User: The target is a Brassica serine aminopeptidase S33 domain-containing protein: MDSSPKGNSACAQQQQKMEIQNSHNEKLVGLLHETGSREVVVLCHGFKSDKNNTILKNVAAAIEKEGISSFRFDFSGNGESEGGFNYGNYKYEADDLHSVIQHFSNTNRVVTTIIGHSRGGNVVLLYASKYCNDGNVRNIISISGRYDLKKGIRLGDG

The starting antibody Fv, with heavy (HC) and light (LC) chains each numbered sequentially: VH: QVQLVQSGAEVKKPGASVKVSCKASGYTSTDLSSNWVRQAPGQGLEWMGDIITDDDSTQYDKKFQGRVTMTRDTSISTAYMELSRLRSDDTAVYYCARIYDDLENGGAELVWGQGTTVTVSS VL: DIQMTQSPSFLSASVGDRVTITCRASQGIRNKLAWYQQKPEKAPKRLIYAASNLESGVPSRFSGSGSGTEFTLTISSLQPEDFATYYCQQFGGDTWTFGQGTKLEIK

This is the structural model for those sequences.
């Protein structure tokens, strides 16, 4: 339908560095791929990884092609985010994810889909178990560590 | 519950390589990472590096960078550490310490192997 | 790199004594600190994780406290089997760092 980026590209396809406070007053650092949609897909990295993981970048690009904004961030203690690192502390990371989702809700956005790569999949599942009755999240996707993105990822209604 | 069994003691000459294995047995939860720690005679504990189960990515302490390789074979639940160009000051006990996922409690379980003595002498 | 400084390096005490070992991190690690006991020719045994949580099977005379940069291991009444070397270990960064150890000997 549309050709390459139009002469006015200010309304889509830009990457913004964001900082969000978690429930422990620690700074979580992330990257928002803004497309103009109110819907935001949140991407969660795996064990000893960060928001710049290649699989997460490729997923963000695929979501952006569909005209949907995405946000990927560093869990506390990882990457650029504050806090101490903890191997396998999925309860803490589920709370970080909750803080991110609440931030978007408080800024007139909606998170309907959360995607976890590898051990980040454990975090999104734990989040769903702990917080499932309070949000608009309808799609929970877990991607294995060796997932081949040539097969693609399809986002759907939950 | 999980038990880690390491390969037996090794005696090596300077310049050689050693490969230590660390096999998990018993009922096992999901393996998250394998860490390697050594202890020279009369000395403290020294972290050498780890290998992450998700993508086999490795991180090595700078003291060992270029001489250490950490690998694993999931089919037999075994992690490996290989140290090359051995020197006499590499004489130590080498431990594996593996981290296992505890999804029910949202944490991790740490298990240590019994240690492998590597002696480097001419 | 996060450095861990243990004190004292050596401690001489009697059975029944209360002893305290301290560990200082060069930067904040929240509660991501563990305490280990090691006896000669044995693997380290973790006693305490997340600063204050006692491992299963560890006697209640062992306790840990602290957060951020300052941490303490306390043994409320020493027993003969407690004479060993003790290490703190941070796991709040990308790497593991151990303190240099505290050798606890019988007086």
């Amino acid at each position: 339908m549309d050709s390459s980026p139009k002469g006015n590209s200010a309304c889509a396809q830009q990457q913004q560095k964001m900082e969000i406070q978690n429930s422990h007053n620690e700074k979580l650092v992330g990257l928002l791929h803004e497309t103009g949609s109110r819907e935001v897909v949140v991407l969660c990295h795996g064990f000893k990884s960060d928001k710049n993981n290649t699989i997460l970048k490729n997923v963000a690009a695929a979501i952006e092609k569909e005209g949907i904004s995405s946000f990927r961030f560093d869990f506390s203690g990882n990457g650029e985010s504050e806090g101490g690192f903890n191997y396998g502390n999925y309860k803490y990371e589920a709370d970080d994810l909750h803080s991110v989702i609440q931030h978007f809700s408080n800024t007139n956005r909606v998170v309907t889909t959360i995607i976890g790569h590898s051990r980040g999949g454990n975090v999104v599942l734990l989040y769903a178990s702990k917080y499932c009755n309070d949000g608009n999240v309808r799609n929970i996707i877990s991607i294995s560590g060796r997932y081949d993105l040539k097969k693609g990822i399809r986002l759907g209604d939950g | 519950q999980v038990q880690l069994v390491q390969s037996g003691a090794e005696v090596k000459k300077p310049g050689a390589s050693v490969k230590v294995s660390c096999k998990a047995s018993g009922y096992t939860s999901t393996d998250l990472s394998s860490n390697w720690v050594r202890q020279a005679p009369g000395q403290g504990l020294e972290w050498m590096g780890d290998i992450i189960t998700d993508d086999d990515s490795t991180q090595y302490d700078k003291k060992f960078q270029g001489r250490v390789t950490m690998t694993r074979d999931t089919s037999i639940s075994t992690a490996y550490m290989e140290l090359s160009r051995l020197r006499s000051d590499d004489t130590a006990v080498y431990y594996c310490a593996r981290i296992y996922d505890d999804l029910e409690n949202g944490g991790a379980e740490l298990v240590w192997g019994q240690g492998t003595t590597v002696t480097v002498s001419s | 790199d996060i450095q861990m400084t243990q004190s004292p390096s050596f401690l001489s005490a009697s059975v029944g004594d209360r002893v305290t070992i301290t560990c200082r991190a060069s930067q904040g690690i929240r509660n991501k600190l563990a305490w280990y006991q090691q006896k000669p020719e044995k693997a380290p045994k973790r006693l305490i994780y997340a600063a204050s949580n006692l491992e299963s099977g560890v006697p209640s005379r062992f306790s840990g406290s602290g957060s951020g940069t300052e941490f303490t291991l306390t043994i409320s009444s020493l027993q003969p089997e407690d004479f060993a070397t003790y290490y703190c270990q941070q796991f709040g960064g990308d790497t593991w760092t151990f303190g240099q150890g505290t050798k606890l000997e019988i007086k």

Advisor: All structures and binding effects here are computational predictions, not experimental measurements.

User: Should I expect LC W96->Y to leave binding intact, or change it?

Advisor: Change it, for the better, by prediction. In CDR-L3, tryptophan only grazes target Y87, whereas tyrosine packs against target K48 and hydrogen-bonds to it, plausibly through its hydroxyl. HC D31, D101 and G106 also gain hydrogen bonds to the target. This variant becomes the parent sequence.

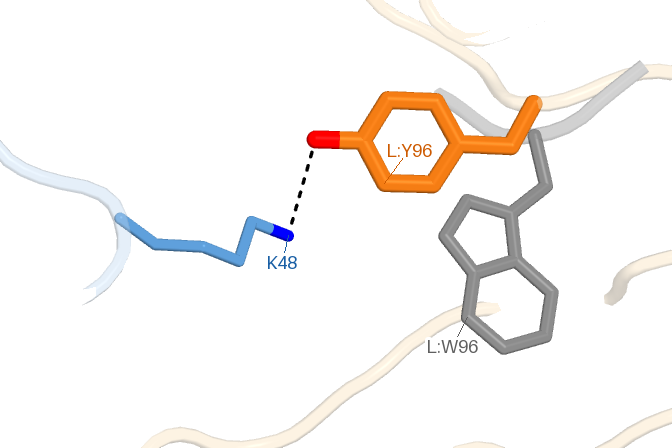
LC W96->Y beside target K48, with the old side chain gray, the new one orange and the target blue. Dashes in these pictures mark polar contacts in a single prediction; only those that persist from model to model count as bonds in the text.

User: Is the interaction likely to be reinforced by HC A108->L?

Advisor: No, likely severely undermined. This CDR-H3 alanine lightly brushes target Y87 and G88, and leucine yields no reliable binding arrangement. There may be too little room for a branched side chain.

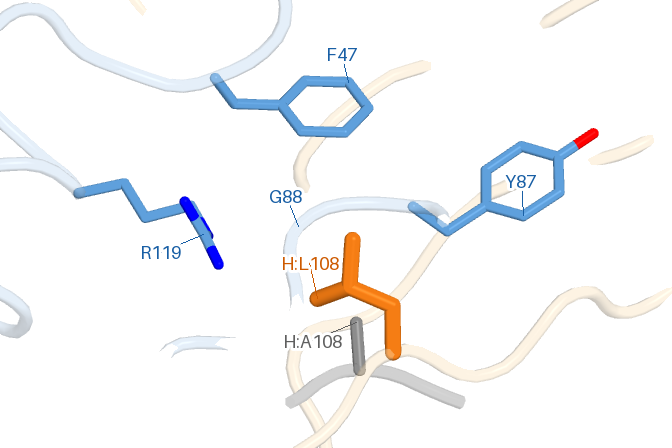
HC A108->L with target F47, Y87, G88 and R119.

User: Would swapping the parent sequence for the HC D54->P variant improve our hit?

Advisor: No, a large predicted setback. The CDR-H2 aspartate hydrogen-bonds to target S118, forms a salt bridge with R119 and rests against G145. The variant cannot be placed confidently, perhaps because proline cannot supply those polar contacts.

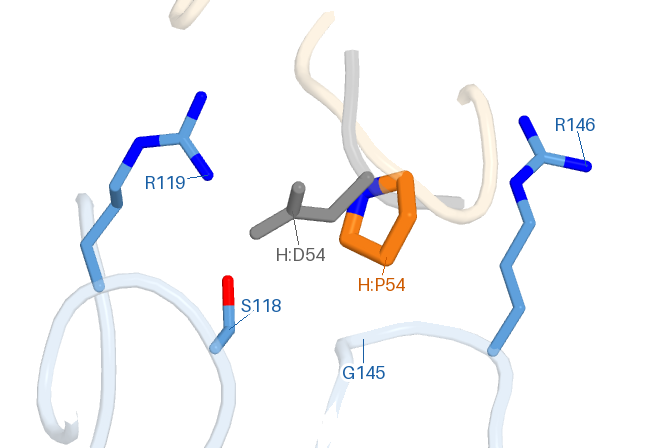
HC D54->P with target S118, R119, G145 and R146.

User: Tell me whether the LC A50->Y variant gains or loses affinity.

Advisor: It loses a great deal of predicted affinity. This CDR-L2 alanine lies against target G84. Glycine allows a close approach, so a ring probably crowds the spot, though the variant's geometry is uncertain.

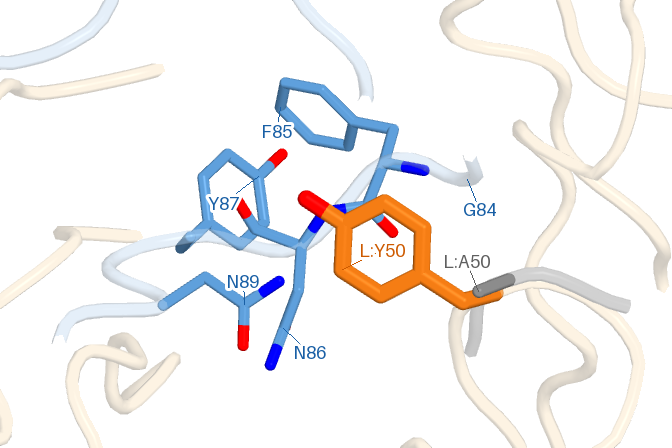
LC A50->Y with target G84, F85, N86 and Y87.

User: Is HC A108->R likely to hurt the interaction?

Advisor: Yes, it likely hurts badly. Alanine's light contact with target Y87 and G88 gives way to an unresolved complex. Both charged arginine and hydrophobic leucine fare poorly, suggesting that size is the problem.

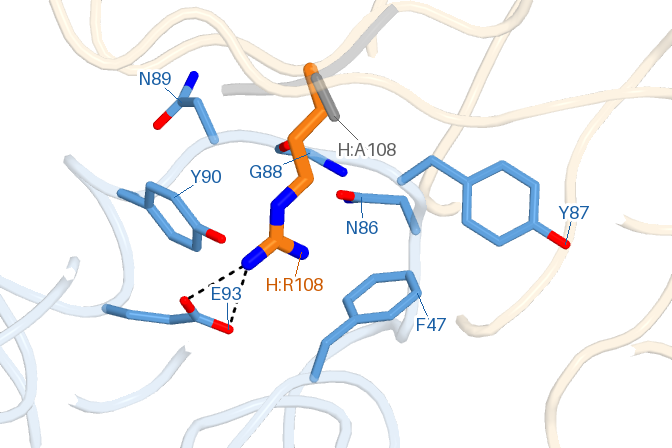
HC A108->R with target F47, Y87, G88 and Y90.

User: Should I expect LC A50->L to preserve binding, or change it?

Advisor: Expect a change, much for the worse. No dependable complex emerges with leucine. As with tyrosine, the space beside target G84 seems to suit only something as small as alanine's methyl group.

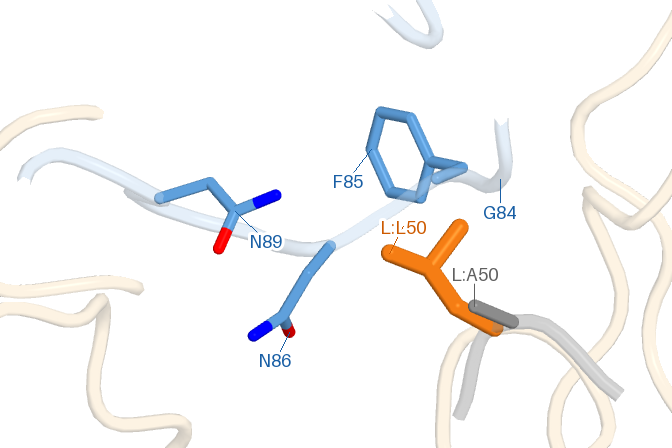
LC A50->L with target G84, F85, N86 and N89.

User: Is HC D54->H likely to reinforce the interaction?

Advisor: No, it likely weakens it greatly, leaving no clear binding mode. Histidine can hydrogen-bond but, like proline, lacks the compact, negatively charged group that appears to suit target S118 and R119.

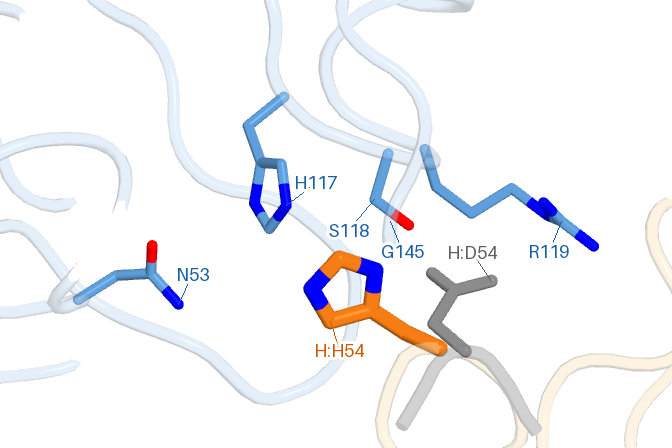
HC D54->H with target H117, S118, R119 and G145.

User: Would moving to the HC T53->F variant improve our hit?

Advisor: No, a major computed setback. This CDR-H2 threonine hydrogen-bonds to target R146 through its own backbone, which phenylalanine could also do in principle. The variant has no trustworthy placement, and the contacts do not explain the loss.

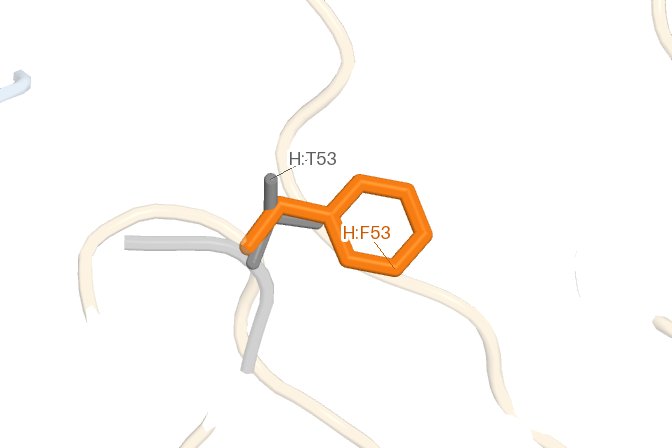
HC T53->F, with no target residue close enough to draw.

User: Does the LC Y96->E variant gain or lose affinity?

Advisor: Predicted affinity falls sharply. Glutamate might seem a natural partner for target K48, yet no convincing complex forms. Opposite charge apparently cannot substitute for tyrosine's combined packing and hydrogen bond.

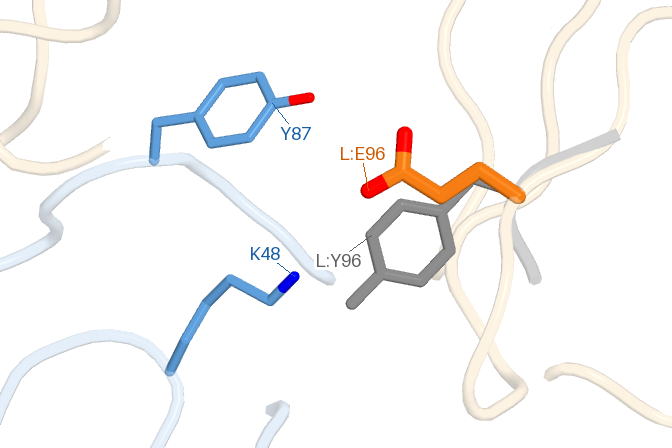
LC Y96->E with target K48 and Y87.

User: Could you tell me whether LC R30->L is likely to hurt the interaction?

Advisor: No, the interaction probably stays about the same. The CDR-L1 arginine hydrogen-bonds to the backbone of target S81, while leucine merely skims S81, E82 and G83. LC K32 also loses its bond to the target G77 backbone, so both bonds seem dispensable. The parent sequence keeps arginine.

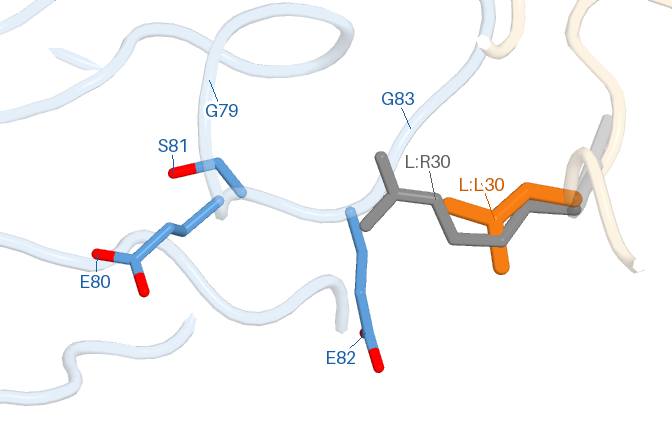
LC R30->L with target G79 through G83.

User: Should I expect LC Y96->N to leave binding intact, or change it?

Advisor: Change it, for the worse, as modelled. The antibody sits differently, with asparagine hydrogen-bonding to target R154 instead of K48. It may be too short to reproduce tyrosine's contacts.

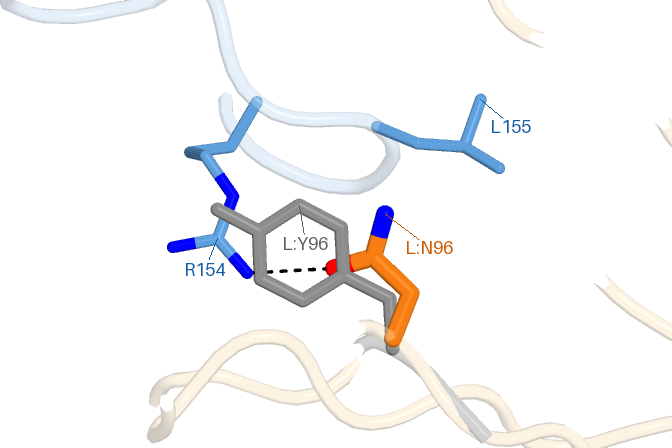
LC Y96->N with target R154 and L155.

User: Is the interaction likely to be reinforced by LC R30->K?

Advisor: No, likely left about as is. Lysine keeps the positive charge but trades the bond to the target S81 backbone for faint contact with E80 and S81. This position appears tolerant, and the parent sequence stands.

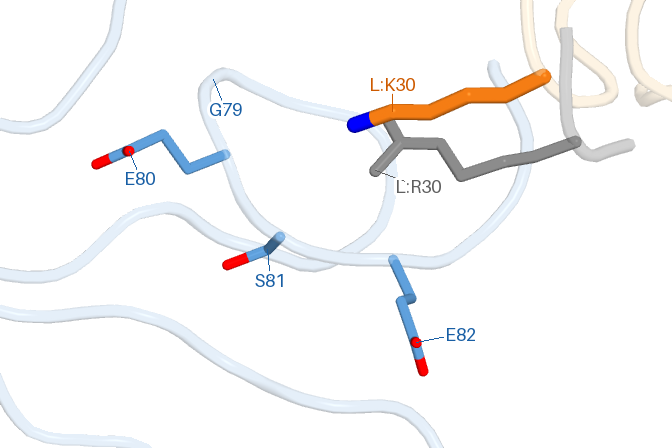
LC R30->K with target G79 through E82.

User: Would swapping the parent sequence for the LC Y49->I variant improve our hit?

Advisor: No, a large setback is predicted. This framework tyrosine packs against target N86, and with isoleucine the docking becomes uncertain. A flat ring may offer a surface that a shorter, branched side chain cannot.

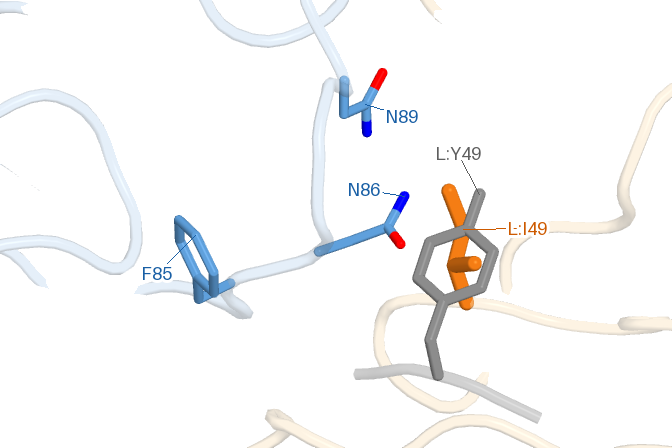
LC Y49->I with target F85, N86 and N89.

User: Tell me whether the HC D101->I variant gains or loses affinity.

Advisor: It is expected to lose heavily. The CDR-H3 aspartate nestles against target Y90 and R119, hydrogen-bonding to the first and forming a salt bridge with the second. Isoleucine's side chain can make neither bond, which may be why no settled arrangement appears.

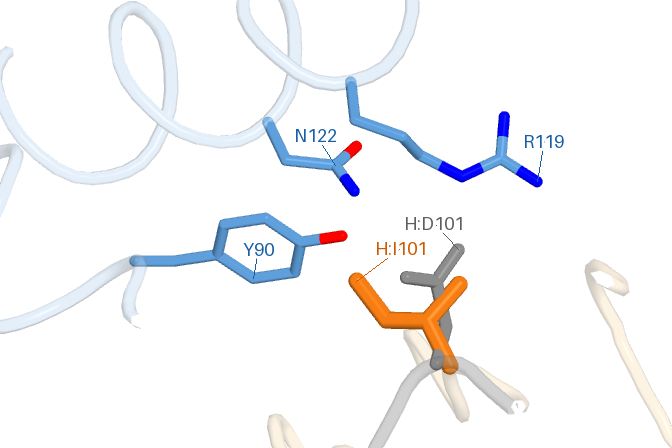
HC D101->I with target Y90, R119 and N122.

User: Is LC Y96->Q likely to hurt the interaction?

Advisor: Yes, it likely hurts severely. Tyrosine's hold on target K48 gives way to an ill-defined complex. Together with glutamate and asparagine, glutamine suggests that polarity without the ring is insufficient.

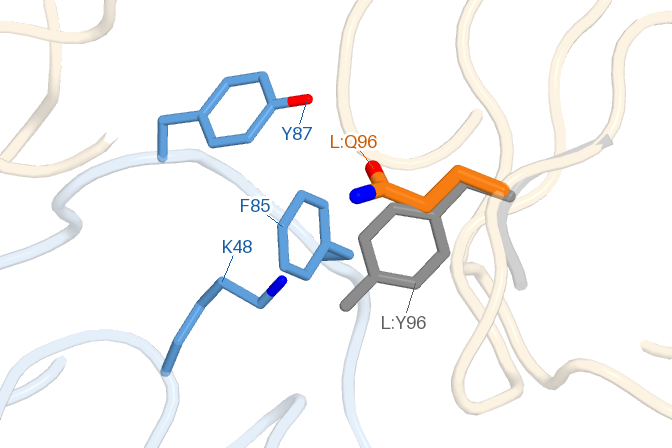
LC Y96->Q with target K48, F85 and Y87.

User: Should I expect LC N31->S to preserve binding, or change it?

Advisor: Expect a change for the better. In CDR-L1, asparagine hydrogen-bonds to the target G84 backbone, whereas serine only brushes G83, G84 and F85. Losing a bond does not explain the gain, though a smaller residue may fit this loop more easily. The replacement joins the parent sequence.

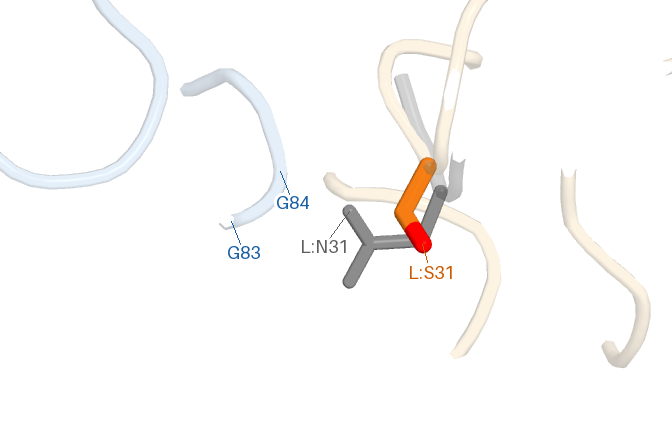
LC N31->S with target G83 and G84.

User: Is the interaction likely to be reinforced by HC D31->E?

Advisor: Yes, likely reinforced. Either CDR-H1 residue bonds to target R119 through its own backbone, so the benefit may be indirect. HC L32 gains packing with target Y87, and HC T53 a hydrogen bond to target R119. Meanwhile, HC D54, A108 and L110 lose contacts with target R146, G88 and Y87, respectively. This replacement is carried forward.

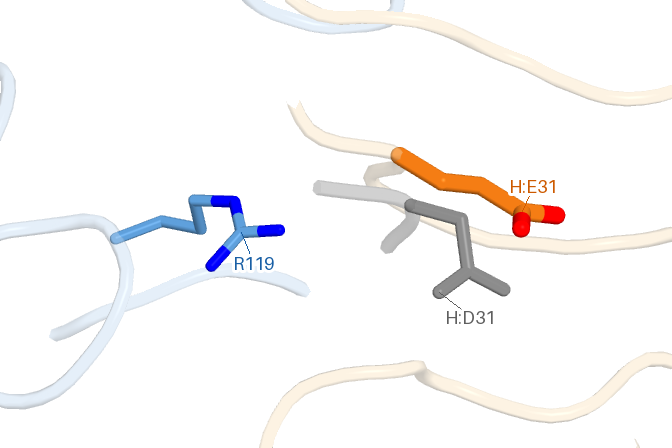
HC D31->E with target R119.

User: Which design is best overall?

Advisor: The variant combining LC W96->Y, LC N31->S and HC D31->E has a confidently modelled interface and is predicted to be far better than the start: VH: QVQLVQSGAEVKKPGASVKVSCKASGYTSTELSSNWVRQAPGQGLEWMGDIITDDDSTQYDKKFQGRVTMTRDTSISTAYMELSRLRSDDTAVYYCARIYDDLENGGAELVWGQGTTVTVSS VL: DIQMTQSPSFLSASVGDRVTITCRASQGIRSKLAWYQQKPEKAPKRLIYAASNLESGVPSRFSGSGSGTEFTLTISSLQPEDFATYYCQQFGGDTYTFGQGTKLEIK

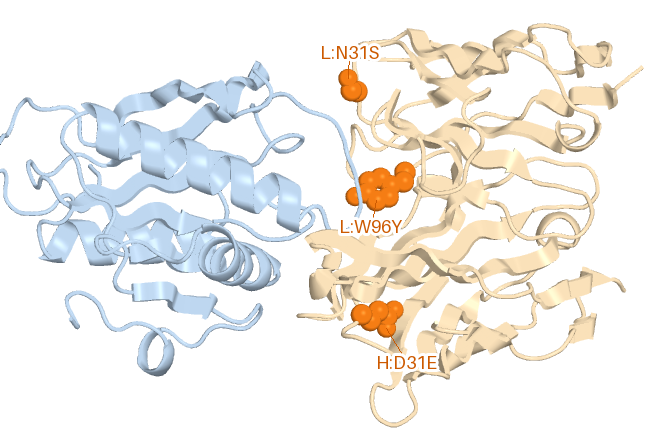
The final complex, with the target pale blue, the binder pale orange and the replaced side chains as orange spheres.

User: What does this target want from a binder?

Advisor: The predictions favor aspartate at HC 101 for target Y90, R119 and N122, and at HC 54 for target S118. Around target K48, they favor tyrosine at LC 96, alongside a salt bridge from HC D50. Hydrophobic HC L32, I52 and I99 and LC F91 cover the target's aromatic F47, F85 and Y87, although no variant tests them.

They also favor tyrosine at LC 49 against target N86, serine at LC 31, glutamate at HC 31 and threonine over phenylalanine at HC 53, while LC 30 tolerates leucine or lysine. They argue against removing the aspartates at HC 54 and 101, putting a ringless polar residue at LC 96, or enlarging the alanines at HC 108 and LC 50, which lie against the target's G84 to G88 loop.